# Substitutions in a minibinder against the FDX-ACB domain of phenylalanine–tRNA ligase

The target was the FDX-ACB domain of the phenylalanine–tRNA ligase beta subunit from *Dehalococcoides mccartyi*.

Target sequence: NRFPSVERDLALVLDRSITNRQVTDIISEFDLVKNVELFDMYQGKQVAEDKKSLAYHLLFQSDTHTLKDADVDSVMNQILKRLNTETGAVLR

Starting binder: MSEIIRRIFEIFRTYSFDEALERIARVYVEEIQKDDLSPEDQYALQAVFYMYRYRVGEISREFVRDVLEYSAGYKSEYVYRVYRILKAKLN

The two are predicted to dock like this:
């Protein structure tokens, strides 16, 4: 691919019952996201007892143009809205 | 004893403490992708993963102590044995 990629991290707090697959299936529906990788799962004092934290590396890339930060921010906001609506996830 | 727990103890028997932490931390990253960790396996692996992060300077001693104590609250003989191994190295 000819265009630069953009990396962002996404850290979520969500119910312990929500799986990595549920989250990654949602994120992967966004064409600009070329890779999503879970790199940390945390259960402990700093989150509510019935919750966990999942943290992801996201790789954004366009096949047609160089992405601007605003483009990535817009897609990030859409991803967060979808995750909140479908799983109850919120930003950590 | 689960296979993950058996592997944790084997790694601690085989490698130095810091080498064992690093190897088990990689196991945790691989296993959390799969959505099939039991609570016992989750708490054992998490304790080691966060001890590794402490030993490489990523988190504070107080934070890792809290993680270890939280994991030890899960009622499992094996999680408690992992906790004791880790606590012995927490200064």
């Amino acid at each position: 691919n000819r265009f630069p990629s953009v990396e962002r991290d996404l850290a979520l707090v969500l119910d312990r019952s929500i799986t990595n697959r549920q989250v990654t299936d949602i994120i992967s529906e966004f064409d600009l996201v070329k890779n999503v990788e879970l790199f940390d799962m945390y259960q402990g004092k700093q989150v509510a007892e019935d919750k966990k934290s999942l943290a992801y590396h996201l790789l954004f890339q366009s096949d047609t143009h160089t992405l601007k930060d605003a483009d990535v921010d817009s897609v990030m906001n859409q991803i967060l809205k979808r995750l909140n609506t479908e799983t109850g996830a919120v930003l950590r | 004893m689960s296979e993950i727990i058996r592997r944790i103890f084997e790694i601690f028997r085989t490698y130095s403490f810091d080498e064992a932490l690093e190897r088990i931390a990689r196991v945790y990253v691989e296993e959390i992708q799969k959505d099939d960790l039991s609570p016992e396996d989750q708490y054992a692996l998490q304790a080691v993963f966060y001890m590794y992060r402490y030993r490489v300077g990523e988190i504070s001693r107080e934070f890792v102590r809290d993680v270890l104590e939280y994991s030890a609250g899960y009622k499992s003989e094996y999680v408690y044995r992992v906790y004791r191994i880790l606590k012995a190295k927490l200064n």

All structures and effects on binding were computed predictions, not measurements.

1. D66E lengthened an acidic side chain in binder helix 4 that only grazed target K45 and Q46. The mutant was expected to bind more tightly than the starting design and became the current lead. E66 lay against target K45, perhaps through its longer reach, while binder Q46 stopped touching target Y42.

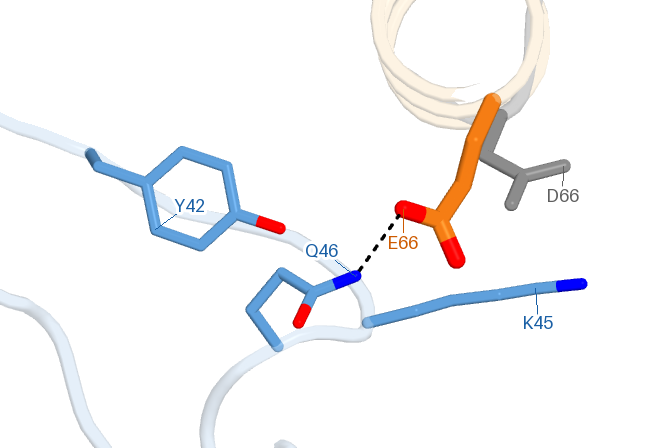
D66E near target Y42, K45 and Q46, with the old side chain gray, the new one orange and target residues blue. Dashes in these pictures mark polar contacts in a single prediction; some don't hold up in repeat predictions, and the text doesn't count them.

2. Q42F+Y43F altered helix 3, where Q42 had touched target M41 and hydrogen-bonded to its backbone, and Y43 had bonded to target R16 and Q43. Predicted binding came out stronger than for the current lead, and both substitutions were kept. F42 rested against target M41, Y42 and Q43, and F43 against target Q43. Broader aromatic packing plausibly outweighed the lost hydrogen bonds, although neither substitution was tested alone.

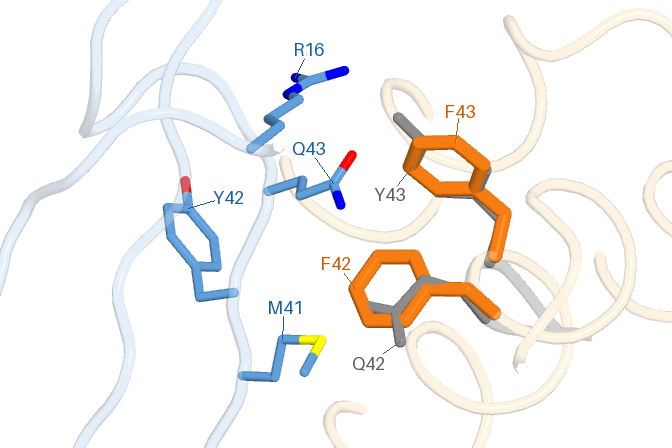
Q42F+Y43F beside target R16, M41, Y42 and Q43.

3. F43Y+F63L restored the hydroxyl on the ring touching target Q43 and replaced a helix 4 ring that contacted target Y42 and Q46. Modelled affinity was roughly maintained, and the current lead stood. Y43 regained its hydrogen bonds to target R16 and Q43, whereas L63 scarcely reached target Q46. The two effects may have been small or may have cancelled.

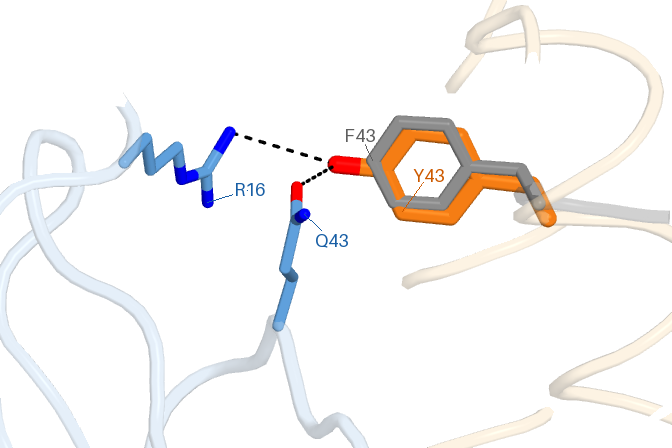
F43Y with target R16 and Q43.

4. D35Q+Y50W changed a loop aspartate that touched target T19 and N20 and bonded to the backbone of N20 and R21, together with a helix 3 tyrosine that bonded to target D40 and touched Y42. The mutant was expected to bind far less tightly and was dropped. Q35 retained only the contact with target T19, while W50 lay against target D40 and Y42 and bonded to the M41 backbone. Aspartate suits the exposed backbone amides at the start of a helix, so its removal was a likely cost, though tryptophan's bulk may also have contributed.

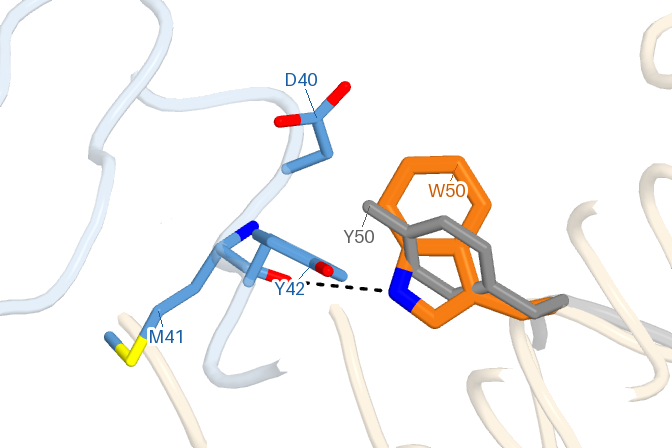
Y50W beside target D40, M41 and Y42.

5. Y28V+D35H replaced the same loop aspartate and a helix 2 tyrosine that hydrogen-bonded to target D40 and the M41 backbone. Computed binding came out far weaker than for the current lead, which was retained. V28 merely touched target M41, H35 found no stable partner, and binder Q33 lost its bonds to target N20 and L38. The damage probably reflected the loss of this polar network, but could not be assigned to either substitution.

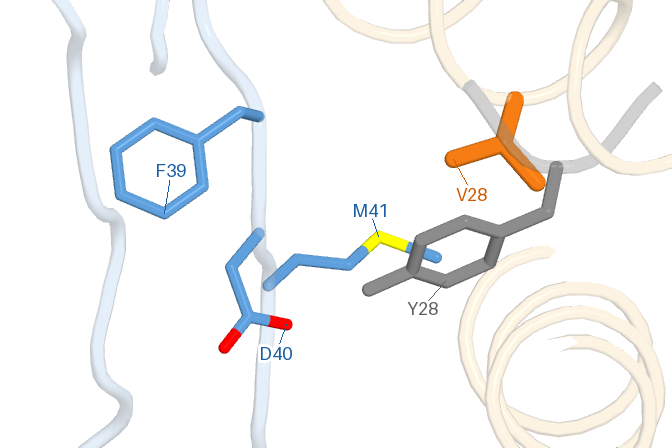
Y28V near target F39, D40 and M41.

6. F63L+E66D removed the ring lying on target Y42 and Q46 and shortened the glutamate, which by then touched target K45 and bonded to target Q46. Predicted affinity was essentially maintained, and neither change was adopted. L63 only brushed target Q46, while D66 formed a salt bridge with target K45. Either acid therefore seemed serviceable in this background, which argued against a strict requirement for length at position 66.

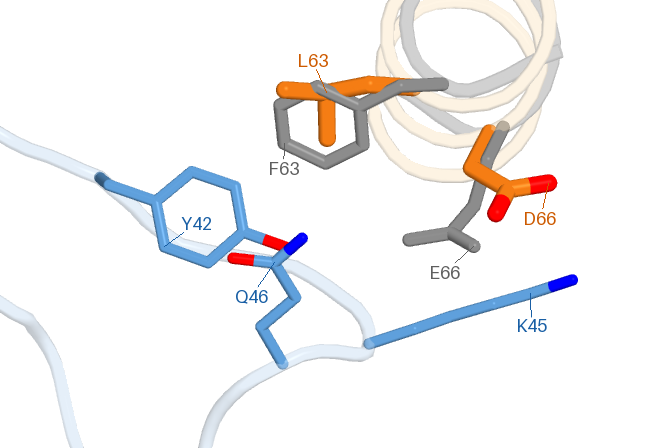
F63L+E66D with target Y42, K45 and Q46.

7. R53N+Y70H exchanged a helix 3 arginine that grazed target D40 and a helix 4 tyrosine that bonded to target R16 and lay against Q43 and G44. The mutant was expected to bind less tightly and was set aside. N53 made no lasting contact, H70 touched only target G44, and binder F43 and E66 lost their contacts too. Histidine may have been too short to stand in for tyrosine, though its effect was not isolated.

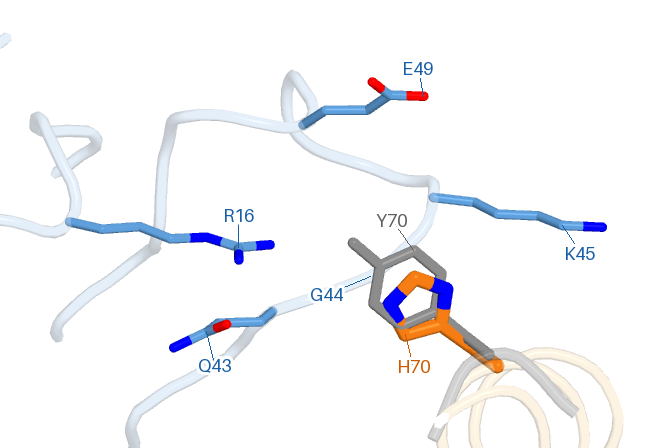
Y70H among target R16, Q43, G44 and K45.

8. V29L+F49Y changed two marginal residues: V29 in helix 2 scarcely reached target L38, and F49 in helix 3 skimmed target F39 and D40. Modelled binding came out slightly stronger, and this mutant became the current lead. L29 settled against target F39, Y49 hydrogen-bonded to the backbone of that residue, and binder R53 regained a salt bridge with target D40. Both extensions apparently closed small gaps at the interface.

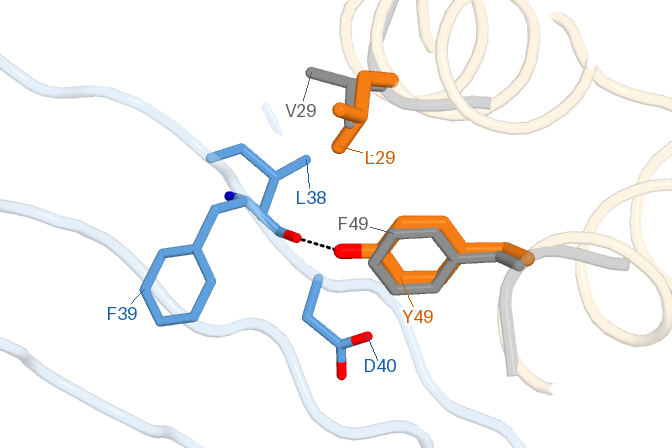
V29L+F49Y beside target L38, F39 and D40.

9. Q46M+Y70H replaced the helix 3 glutamine bonded to the target Q43 backbone and the tyrosine spanning target R16, Q43 and G44. Predicted affinity decreased sharply, and the current lead was kept. The binder adopted a different pose, with M46 against target F39 and H70 bonded to its backbone. Removing both polar anchors may have left too little to hold the original orientation.

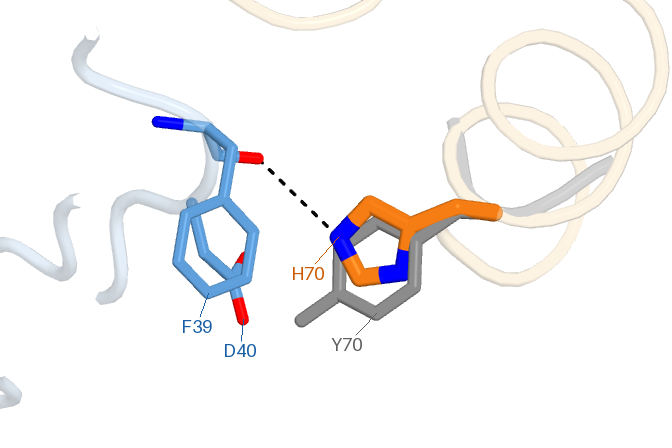
Y70H near target F39 and D40, with the previous binder superimposed on the mutant's pose.

10. Q33N shortened a helix 2 residue that bonded to the target L38 backbone and, through its own backbone, to target N20. The binder was expected to bind less tightly, and Q33 stayed. N33 preserved both bonds and added packing against target L38, although binder R53 lost its salt bridge with target D40. The local contacts did not explain the decline.

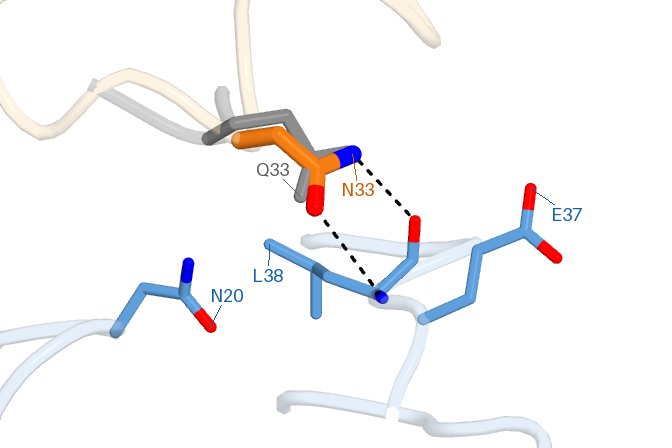
Q33N with target N20, E37 and L38.

11. S60D+V64A altered a loop residue and a helix 4 residue, neither in sustained contact with the target. Computed binding came out about equal to that of the current lead, which remained in place. The new side chains also stayed clear of the target, which probably explained the tolerance.

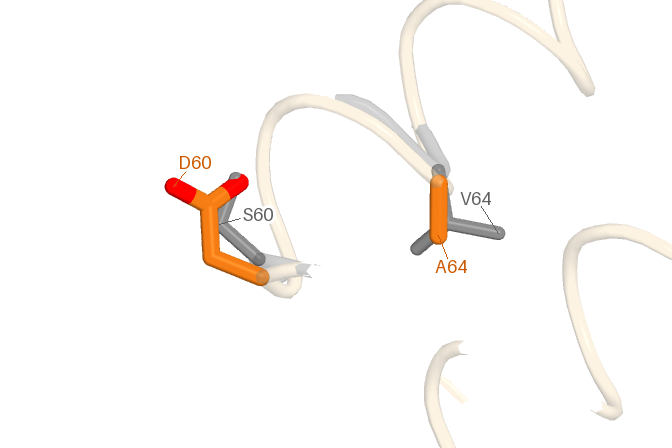
S60D+V64A, with no target residue near enough to be drawn.

12. Q46L+Y49F removed the helix 3 polar groups that bonded to the backbone of target Q43 and F39, respectively. Modelled affinity decreased steeply, and the mutant was discarded. It could not be placed reliably on the target, so no new contacts could be read. Because earlier leads had carried F49, suspicion fell mainly on leucine, whose side chain cannot replace glutamine's hydrogen bond.

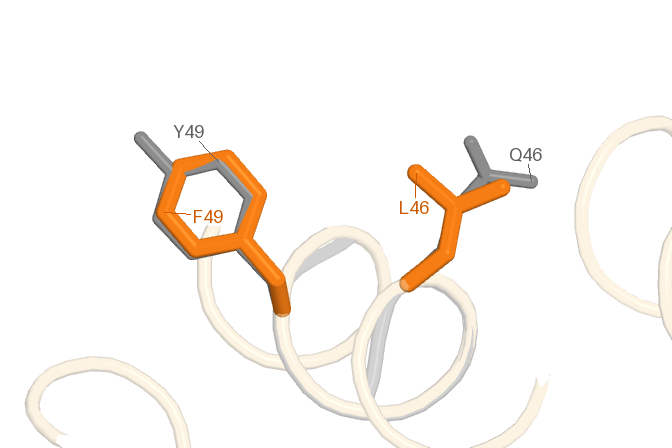
Q46L+Y49F, with the previous binder overlaid on the mutant's pose and no target residue close enough to show.

13. Q33H+F43R changed the glutamine bonded to target N20 and L38 and the ring resting on target Q43. The mutant was expected to bind less tightly and was not kept. H33 maintained both bonds and leaned on target L38, whereas R43 had no consistent partner. Lost aromatic packing or repulsion from target R16 may have mattered, but so might H33, since N33 had fared worse with the same bonds intact.

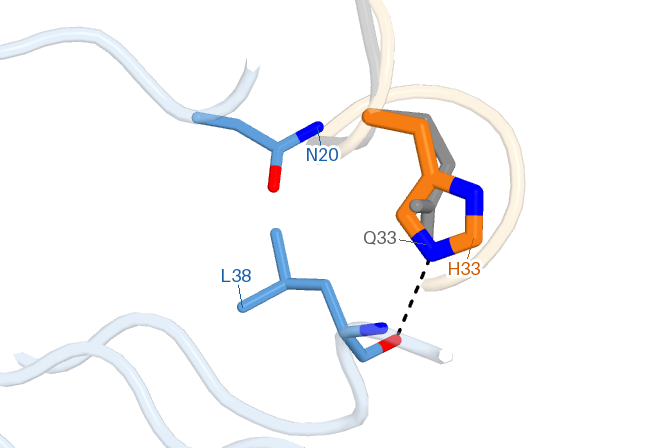
Q33H beside target N20 and L38.

14. L29V reverted the leucine that touched target F39. Predicted binding came out slightly weaker than for the current lead, so leucine stayed. V29 fell out of contact, and binder Y49 lost its bond to the target F39 backbone. Leucine thus appeared to help modestly, through its own packing and perhaps by positioning Y49.

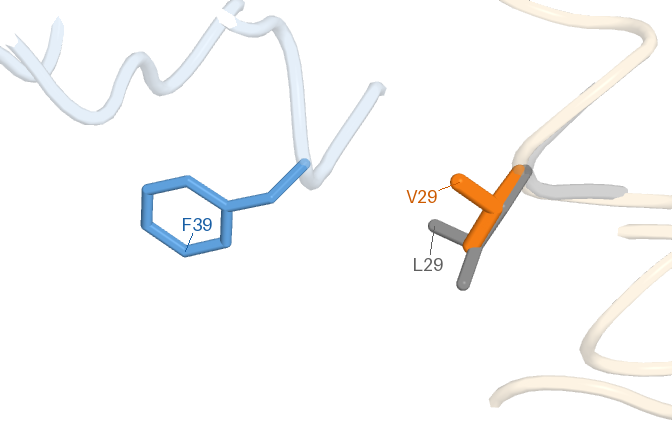
L29V next to target F39.

15. L29V+F63L combined that reversion beside target F39 with removal of the ring on target Y42 and Q46. Computed affinity probably decreased, and the current lead was unchanged. V29 and L63 only grazed target L38 and Q46, respectively, and binder E66 lost its bond to target Q46. The reversion alone might have accounted for any decline, as earlier mutants containing L63 had been neutral.

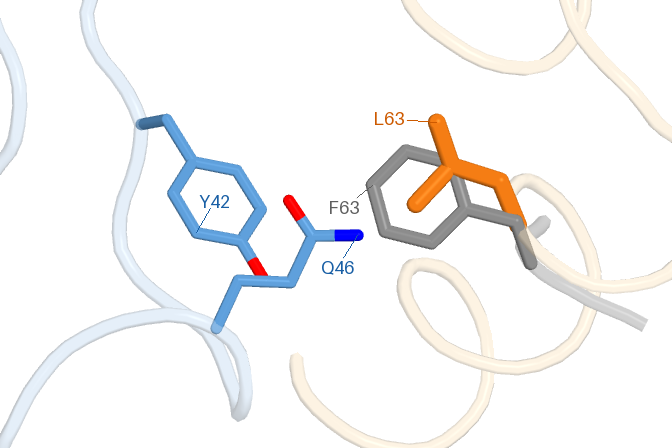
F63L near target Y42 and Q46.

16. Y28R+E66T replaced the tyrosine bonded to target D40 and M41 and the glutamate engaging target K45 and Q46. The mutant was expected to bind far less tightly and was rejected. No dependable binding geometry emerged. Both mutants lacking Y28 had fared very poorly, suggesting that its ring and hydroxyl mattered, although each carried a second substitution.

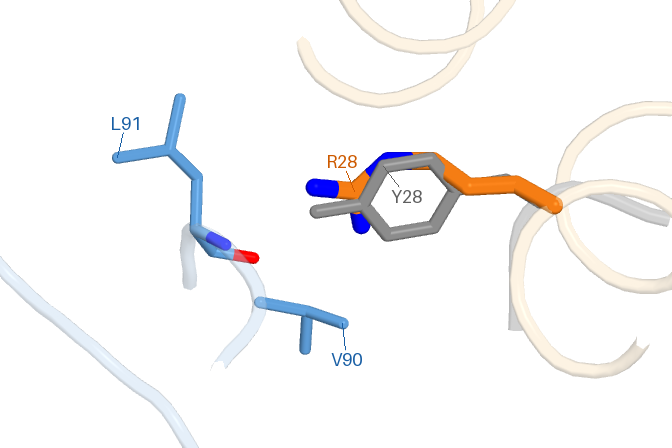
Y28R with target V90 and L91, the previous binder being superimposed on the mutant's pose.

The best design was mutant 8, which carried V29L+Q42F+Y43F+F49Y+D66E. It had a confidently modelled interface and was predicted to bind far more tightly than the starting design.

Final binder: MSEIIRRIFEIFRTYSFDEALERIARVYLEEIQKDDLSPEDFFALQAVYYMYRYRVGEISREFVREVLEYSAGYKSEYVYRVYRILKAKLN

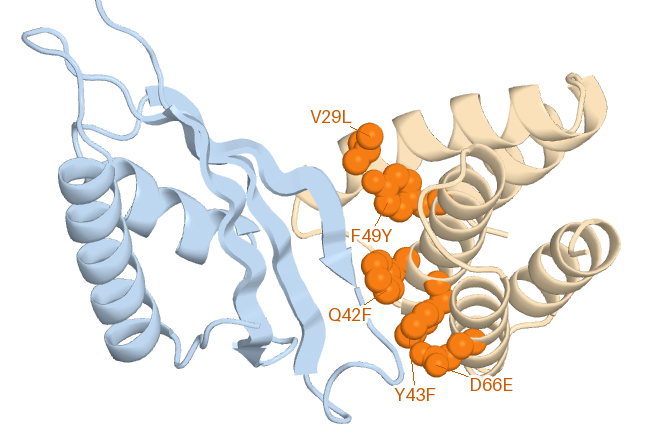
The final complex, with the target pale blue, the binder pale orange and side chains that differ from the start as orange spheres.

Overall, the predictions favored a binder that satisfied the target's exposed backbone. Binder D35 met the helix start at target N20 and R21, while binder Q33, Y49, Y28 and Q46 bonded along target L38, F39, M41 and Q43, respectively. The preferred side chains were a short acid at 35, glutamines at 33 and 46, and tyrosines at 28 and 49, supported by Y50 at target D40 and Y70 at target R16. Around these bonds, the predictions favored leucine at 29 against target F39, aromatic rings at 42 and 43 over target M41 to Q43, and an acid at 66 beside target K45. Binder positions 60 and 64, and less certainly 63, tolerated the changes tried. The predictions disfavored shortening Q33 and, on the evidence of paired substitutions, placing nonpolar residues at 46 or replacing Y28, D35 or Y70.